# Mutating a nanobody against a DUF1871 protein from Acinetobacter pragensis

The target is a DUF1871 domain-containing protein from Acinetobacter pragensis, possibly represented here by just one domain.

Target sequence: MILKIYDPFYEASMNSEERSELFIQQIQNVLLHDWDPLNIRKNSSMQDEYDAYIVDVLDILEDENATAAEIAHCLQEIEHEFLGLKKPTDRAEKAAAKIWQHFENFIA

The site is mostly helical and rich in acids. One stretch carries Ala52, Tyr53, Val55, Asp56 and Asp59, a loop supplies Asp63, and a second stretch carries Glu70, Cys74, Glu77, Ile78, Glu81 and Phe82.

The binder is a 115-residue nanobody that meets this site with its three CDR loops and part of its framework. Residues are numbered sequentially along each chain, without an antibody numbering scheme.

Starting nanobody: EVQLVESGGGLVQAGESLRLSCAASGSTSGITRMGWYRQPPGKQREGVAAINSYGAPIYAESVKGRFAISKANAKNTVYLQMNSLRPEDTAVYYCKVSQSRTSYWGQGTQVTVSS

Predicted complex (target, then binder):
Amino acid sequence: MILKIYDPFYEASMNSEERSELFIQQIQNVLLHDWDPLNIRKNSSMQDEYDAYIVDVLDILEDENATAAEIAHCLQEIEHEFLGLKKPTDRAEKAAAKIWQHFENFIA
Amino acid sequence: EVQLVESGGGLVQAGESLRLSCAASGSTSGITRMGWYRQPPGKQREGVAAINSYGAPIYAESVKGRFAISKANAKNTVYLQMNSLRPEDTAVYYCKVSQSRTSYWGQGTQVTVSS
Repeated sequence: MILKIYDPFYEASMNSEERSELFIQQIQNVLLHDWDPLNIRKNSSMQDEYDAYIVDVLDILEDENATAAEIAHCLQEIEHEFLGLKKPTDRAEKAAAKIWQHFENFIA
Repeated sequence: EVQLVESGGGLVQAGESLRLSCAASGSTSGITRMGWYRQPPGKQREGVAAINSYGAPIYAESVKGRFAISKANAKNTVYLQMNSLRPEDTAVYYCKVSQSRTSYWGQGTQVTVSS
């Protein structure tokens, strides 16, 4: 038996600033735990290494025609062009899909 | 539509510095990420540095500690300070800006570093 611990009433009672802060935290967590192209998630001194990219994700999401694919392309550009990670993986696509799920919940 | 004007390229000796500028004009509302890319002779274009709408920079590993990106928001202008230049930095340098799912590229400025 699996108990559900999610509380949708708590989320529904939050004001817009609290909801935005939660969404930003969700993006941060996905970037650090699901994307993590530098494999730093267990390094306690580097937990904020990807925080700058939260803004890049939010800028994409401002467009009413945004897609999860655009988030993935942004993360892939960072990997390939700036971090020197040339090997193809699905890391960015999986992270983008999780961010997109949080976004859909945020705007629901 | 956004137009980009790059300047500051030239011929220098190894160890010297250059500062590149890229001014955006036209319909510039909503520009987010601005950056510099380069195409070395006979190679594919590669990222050098970018700066997001918050002002946070990212750098390619090969230029970290030598290059500094900055921007002047009021002028829609991005700068690249290139210090301690090496012959392998020789390339055409391109400015790129992102706006509403569209990217705009400058025509490029040549940087040549002789040994």

All structures and binding outcomes here are computational predictions, and none has been measured. Each candidate mutates the best design so far and is compared with it.

## 1. Ile58 to Leu, Ser100 to His

With Ile58 to Leu in CDR2 and Ser100 to His in CDR3, predicted affinity is essentially unchanged. Leucine keeps isoleucine's contacts with the target's Tyr53 and Phe82 and adds Ile78, a conservative exchange on a hydrophobic patch. Histidine, like serine, only grazes the target's Asp63, while the binder's Arg101 stops resting against that residue. The starting design stays.

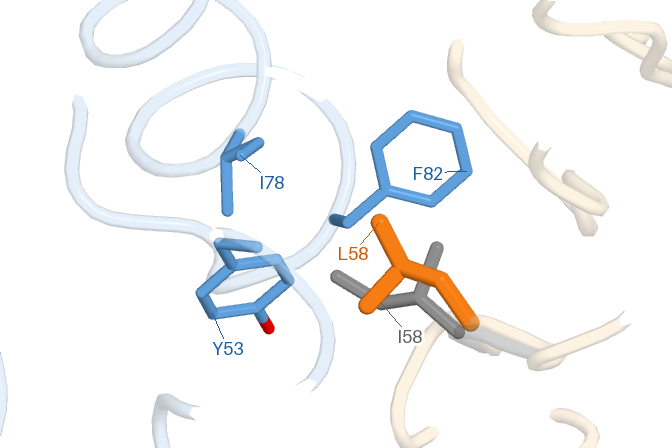
Ile58 to Leu beside the target's Tyr53, Ile78 and Phe82, with the old side chain gray, the new one orange and target residues blue. Dashes in these pictures mark polar contacts in a single prediction; the text counts only contacts that most of the models share.

## 2. Arg33 to Ile, Ser100 to Asp

Arg33 to Ile in CDR1, together with Ser100 to Asp, is predicted to diminish binding sharply. The candidate cannot be placed reliably on the target, so its contacts are unknown. Isoleucine cannot form arginine's salt bridge to the target's Asp56, and the new aspartate puts a negative charge where serine sat near the target's Asp63. Either could hurt on an acidic surface, and neither is kept.

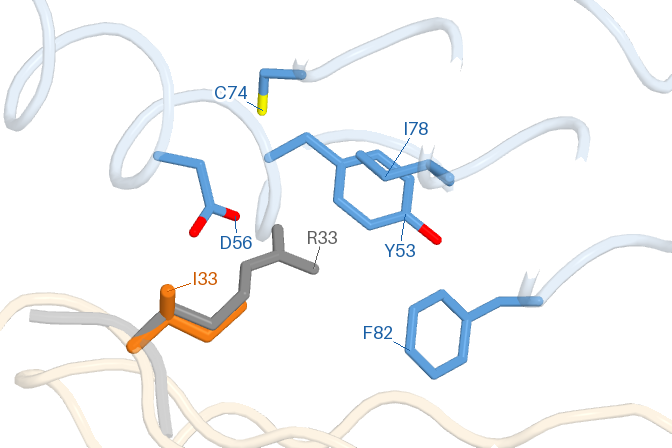
Arg33 to Ile, overlaid on the earlier design's pose, with the target's Tyr53, Asp56, Cys74, Ile78 and Phe82.

## 3. Ser53 to Gly, Tyr59 to His, Arg101 to Met

Ser53 to Gly and Tyr59 to His in CDR2, with Arg101 to Met in CDR3, make the modelled interaction much weaker. Again no trustworthy pose emerges. Glycine lacks the hydroxyl that bonds to the target's Asp59, and methionine lacks the charge that pairs with its Glu70. The binder's Tyr59 had only brushed the target's Phe82. The lost polar contacts are plausible causes, but their effects cannot be separated, and all three mutations are dropped.

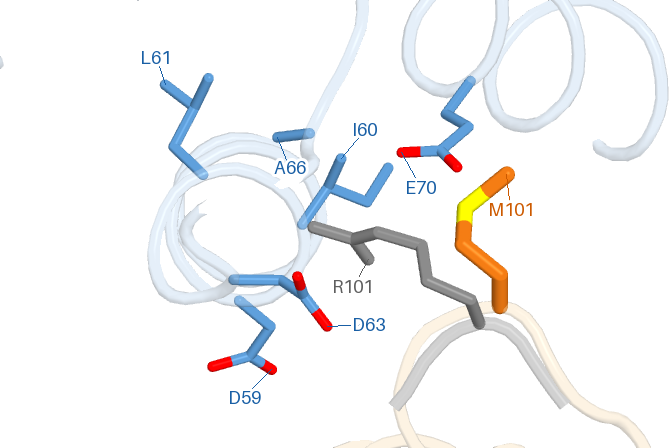
Arg101 to Met, overlaid on the earlier design's pose, near the target's Asp59, Asp63 and Glu70.

## 4. Ala50 to Leu

Predicted affinity falls with Ala50 to Leu in CDR2. Both side chains lie against the target's Phe82, so the extra bulk finds no new partner. The contacts do not explain the decline, though a branched aliphatic group may fit this space poorly. Alanine stays.

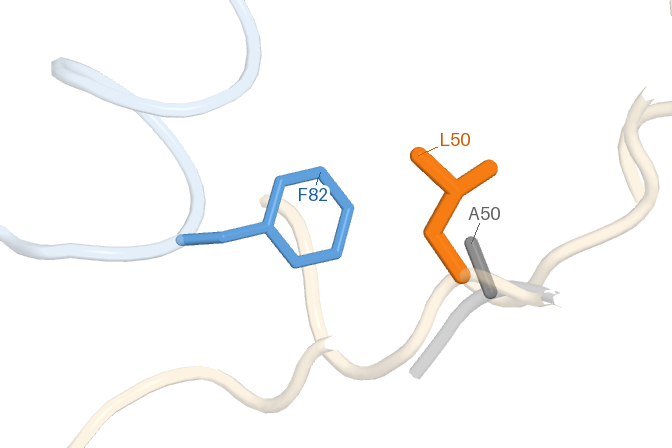
Ala50 to Leu next to the target's Phe82.

## 5. Thr32 to Trp, Asn52 to Glu, Ala56 to Val

Combining Thr32 to Trp in CDR1 with Asn52 to Glu and Ala56 to Val in CDR2 weakens the modelled interaction. The nanobody adopts a different pose. Threonine had rested against the target's Asp59 and alanine had grazed its Ala52, but neither replacement holds a steady contact. Asparagine had bonded to the backbone of the target's Ala52 and touched its Val55. Glutamate instead lies near the target's Asp48, where repulsion is likely. The set is discarded.

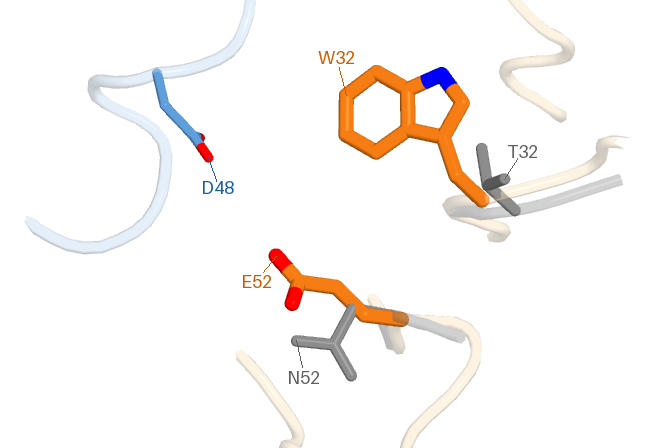
Asn52 to Glu and Thr32 to Trp, with the old binder overlaid on the new pose and the target's Asp48 drawn.

## 6. Gly55 to Asp

Gly55 to Asp in CDR2 leaves predicted binding about level. Neither residue makes a lasting contact with the target, although the binder's neighbouring Ala56 settles against the target's Ala52. An added acid seems tolerable at this distance from the surface. It brings no clear benefit and is not kept.

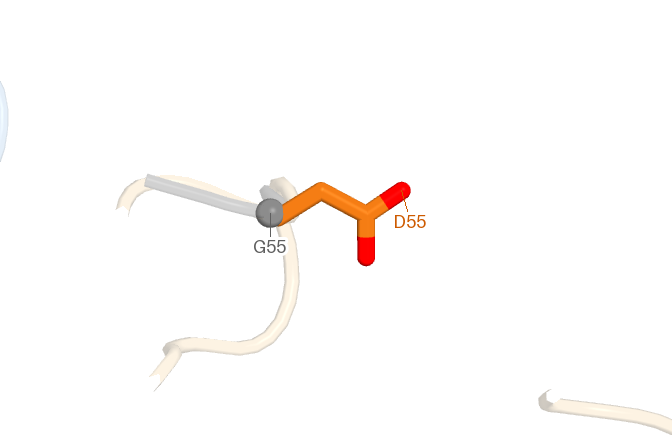
Gly55 to Asp, with no target residue close enough to draw.

## 7. Ala50 to Tyr

Ala50 to Tyr is predicted to boost binding greatly. Where alanine touched only the target's Phe82, tyrosine also reaches its Asp56, lying against it and forming a hydrogen bond. The binder's Arg33 gains a salt bridge to the target's Glu77 as well.

Since leucine lowered predicted affinity here, size alone is an unlikely explanation. Tyrosine probably suits the space because it offers a ring to an aromatic neighbour and a hydroxyl to an acidic one. This becomes the best design so far.

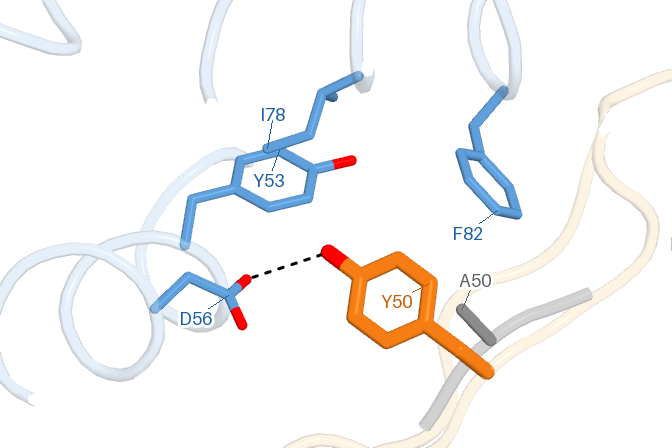
Ala50 to Tyr among the target's Tyr53, Asp56, Ile78 and Phe82.

## 8. Ser53 to Leu, Tyr54 to Arg

After Ser53 to Leu and Tyr54 to Arg, both in CDR2, predicted affinity falls steeply. Arginine keeps tyrosine's contact with the target's Val55 and adds salt bridges to its Asp59 and Glu62. Leucine presses against that same Asp59 but can bond to it only through the backbone. The binder's Asn52 also loses its bond to the target's Ala52 backbone, and its Arg101 loses contact with the target's Asp63.

The new salt bridges apparently cannot offset the disturbance, perhaps caused by placing a greasy side chain against a carboxylate. The pair is rejected.

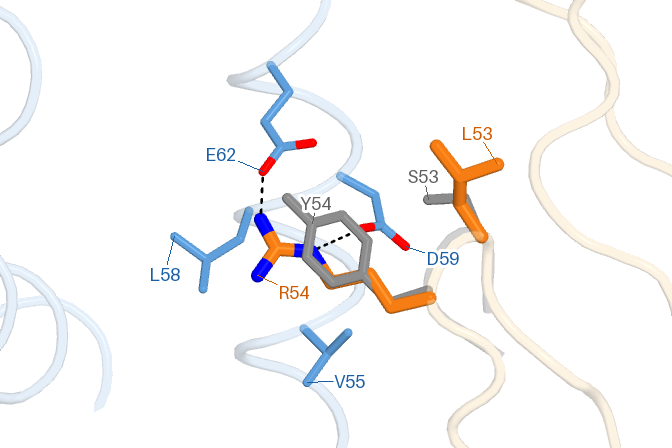
Tyr54 to Arg and Ser53 to Leu, with the old binder overlaid on the new pose, beside the target's Val55, Leu58, Asp59 and Glu62.

## 9. Tyr54 to Arg, Ser98 to Trp, Arg101 to Gly

The modelled interaction gets stronger when Tyr54 to Arg is combined with two CDR3 mutations, Ser98 to Trp and Arg101 to Gly. Serine had no steady partner, whereas tryptophan lies along the target's Glu77 and hydrogen-bonds to it, as an indole with its ring NH can. Arg54 simply preserves the contact with the target's Val55.

Glycine gives up Arg101's salt bridge to the target's Glu70 and its contacts with Asp63 and Asn65, including a bond to the Asn65 backbone. The binder's Arg33 now rests against the target's Asp56 without a salt bridge. Tryptophan is a plausible source of the gain, though this candidate does not isolate it. All three mutations carry forward, and Arg54's presence here points suspicion at Leu53 in candidate 8.

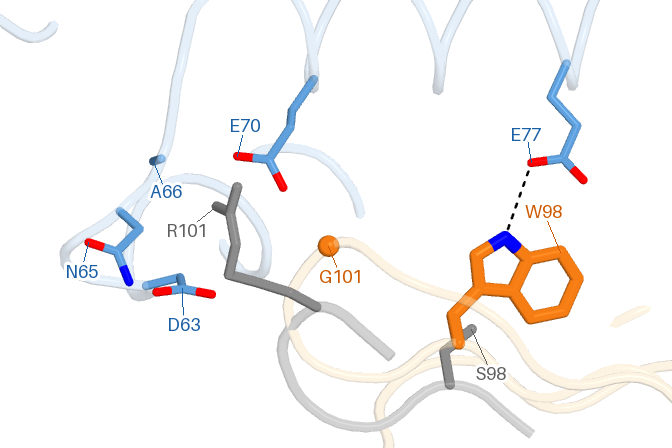
Arg101 to Gly and Ser98 to Trp, with the target's Asp63, Asn65, Ala66, Glu70 and Glu77.

## 10. Arg33 to Tyr, Asn52 to Phe, Ser53 to Ile

Arg33 to Tyr, Asn52 to Phe and Ser53 to Ile together lower predicted affinity. The pose changes. Position 33 leaves the target's Asp56 for its Val55 and Leu58 and a hydrogen bond to its Asp59. Phenylalanine meets the target's Ile24, Ile54 and Val55 but lacks asparagine's bond to the Ala52 backbone. Isoleucine lands by the target's Glu17, and serine's bond to Asp59 is gone. The new hydrophobic contacts seem a poor exchange for the polar ones, and none of the mutations is retained.

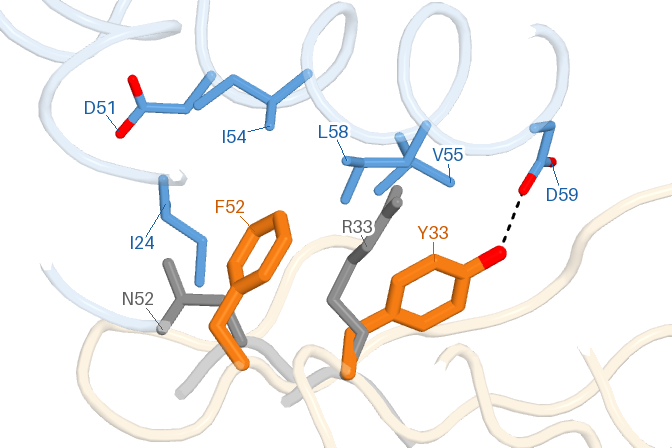
Asn52 to Phe and Arg33 to Tyr, with the old binder overlaid on the new pose, near the target's Ile24, Ile54, Val55, Leu58 and Asp59.

## 11. Trp98 to Leu

Trp98 to Leu is predicted to diminish binding. Leucine holds no steady contact, so both the packing and the hydrogen bond with the target's Glu77 disappear. The binder's Arg33 trades its packing against the target's Asp56 for a salt bridge, and its Ala60 and Glu61 engage the target's Phe82, but these gains do not appear to compensate. This single mutation supports a contribution from tryptophan itself, which stays.

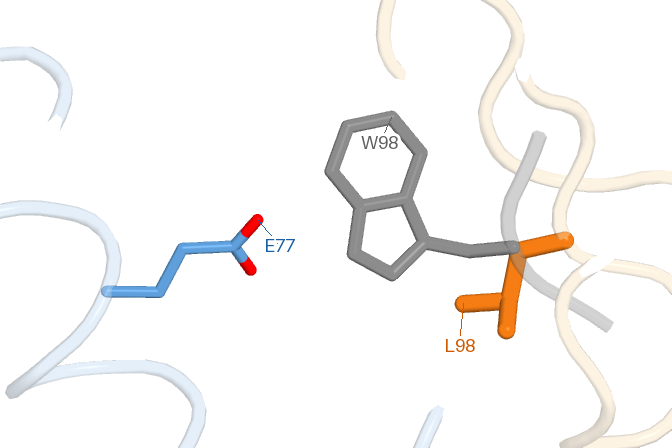
Trp98 to Leu beside the target's Glu77.

## 12. Ser53 to Asp

With Ser53 to Asp, the modelled interaction gets far weaker. Serine's hydrogen bond to the target's Asp59 gives way to two negative charges close together. Losing a donor and adding repulsion probably both matter. Glycine, leucine and isoleucine here also appeared in candidates with lower predicted affinity, though always alongside other mutations. Serine is retained.

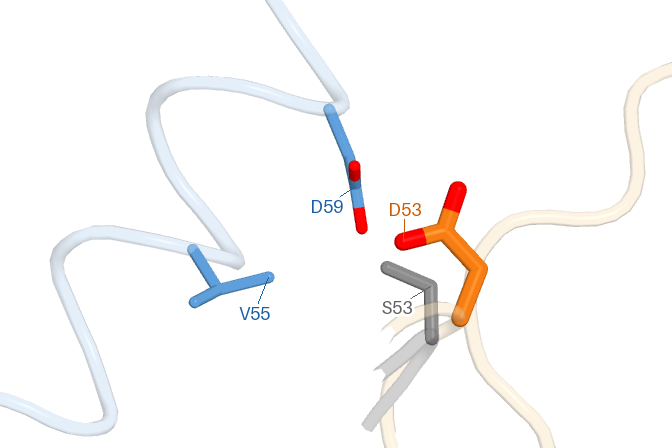
Ser53 to Asp near the target's Val55 and Asp59.

## 13. Pro57 to Glu, Tyr59 to Ser

Predicted affinity rises with Pro57 to Glu and Tyr59 to Ser in CDR2. Position 57 has no steady target contact before or after. Tyr59 has none in the best design so far, and serine only skims the target's Phe82. Elsewhere, the binder's Gly101 gains a backbone hydrogen bond to the target's Glu70. The mutated residues' own contacts do not explain the improvement, which may reflect a small change in how the nanobody sits. Both mutations carry forward.

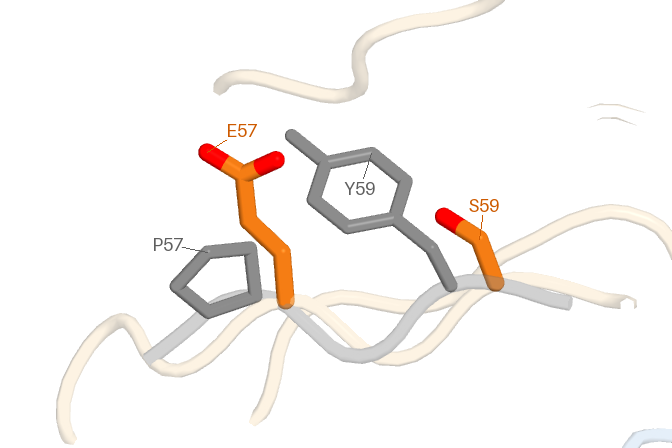
Tyr59 to Ser and Pro57 to Glu, with no target residue near enough to show.

## 14. Tyr50 to Ala, Ser100 to Asn

Tyr50 to Ala with Ser100 to Asn brings a large fall in predicted affinity. Alanine still touches the target's Phe82 but no longer reaches its Asp56. Serine had grazed the target's Asp63 and Glu70, and asparagine grazes only Asp63. The binder's Trp98 also loses its hold on the target's Glu77, and its Gly101 loses the bond to Glu70. Given candidate 7, removing tyrosine is the likelier cause, and its ring may help keep CDR3 seated too. Both mutations are dropped.

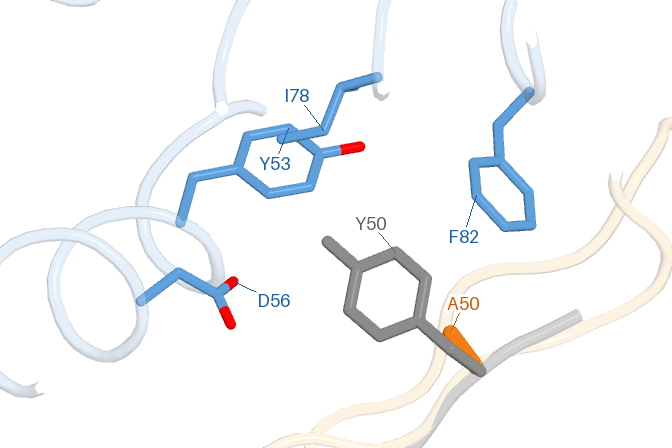
Tyr50 to Ala among the target's Tyr53, Asp56, Ile78 and Phe82.

## 15. Thr32 to Gln, Arg33 to Ile, Ile58 to Asn

Thr32 to Gln, Arg33 to Ile and Ile58 to Asn are together predicted to diminish binding severely. No dependable pose is found. The original residues lay against the target's Asp59, its Asp56, and its Tyr53 and Phe82, respectively. Polar asparagine probably suits that aromatic pair poorly, and Ile33 also featured in the unplaceable candidate 2. No single cause is isolated, and the best design so far stands.

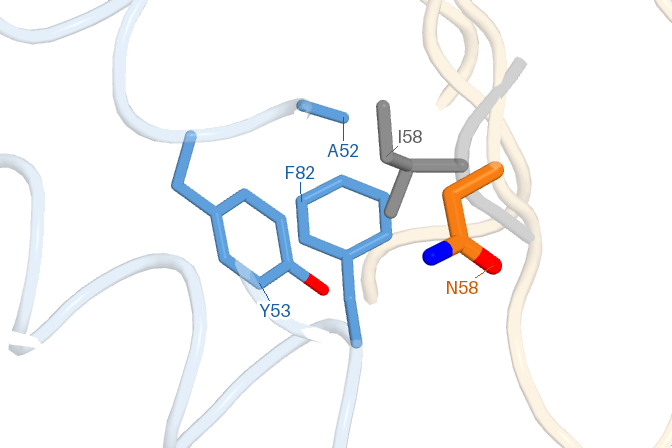
Ile58 to Asn, overlaid on the earlier design's pose, with the target's Ala52, Tyr53 and Phe82.

## 16. Thr32 to Asp, Trp98 to Leu

Thr32 to Asp paired with Trp98 to Leu makes the modelled interaction much weaker. Aspartate keeps threonine's place against the target's Asp59 but brings a like charge, and leucine again loses the target's Glu77. The binder's Arg33 swaps packing for salt bridges to the target's Asp56 and Glu77, while its Tyr37 loses contact with Glu81 and its Gly101 loses the bond to Glu70. The decline exceeds that of Trp98 to Leu alone, which suggests added repulsion, although the parent designs differ slightly. Neither mutation is kept.

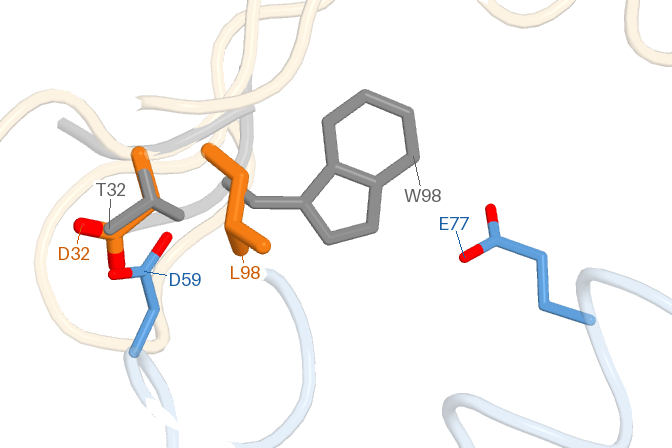
Thr32 to Asp and Trp98 to Leu, with the target's Asp59 and Glu77.

## The resulting design

Candidate 13 is the best overall, with a confidently modelled interface and predicted binding far stronger than at the start. It carries Ala50 to Tyr, Tyr54 to Arg, Pro57 to Glu, Tyr59 to Ser, Ser98 to Trp and Arg101 to Gly.

Final nanobody: EVQLVESGGGLVQAGESLRLSCAASGSTSGITRMGWYRQPPGKQREGVAYINSRGAEISAESVKGRFAISKANAKNTVYLQMNSLRPEDTAVYYCKVWQSGTSYWGQGTQVTVSS

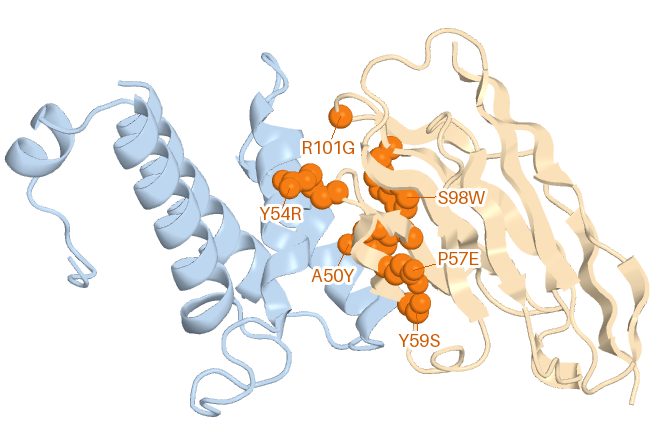
The whole final complex, with the target pale blue, the binder pale orange and side chains that differ from the start as orange spheres.

## What this target wants from a binder

The predictions favor side chains that donate hydrogen bonds to the target's acids, especially aromatic ones that also cover surface. Single mutations support tyrosine at binder position 50, spanning the target's Asp56 and Phe82, tryptophan at 98 against its Glu77, and serine at 53 facing its Asp59.

With less direct evidence, they favor keeping the binder's Thr32 by the target's Asp59, Arg33 by its Asp56, and Asn52 by its Ala52 backbone. Isoleucine or leucine at 58 suits the target's Tyr53 and Phe82. The binder's Tyr37 and Lys96 engage the target's Glu77, and its Gly47 backbone bonds to Glu81, but these positions are never varied.

The predictions disfavor acids at binder positions 32 and 53, beside the target's Asp59, and probably at 52, while tolerating them at the outlying positions 55 and 57. They also disfavor leucine at 50 or 98 and, more tentatively, hydrophobic replacements at 33, 52 and 53. Extra salt bridges alone do not guarantee higher predicted affinity, so preserving well-placed hydrogen bonds and close packing looks the better course on this surface.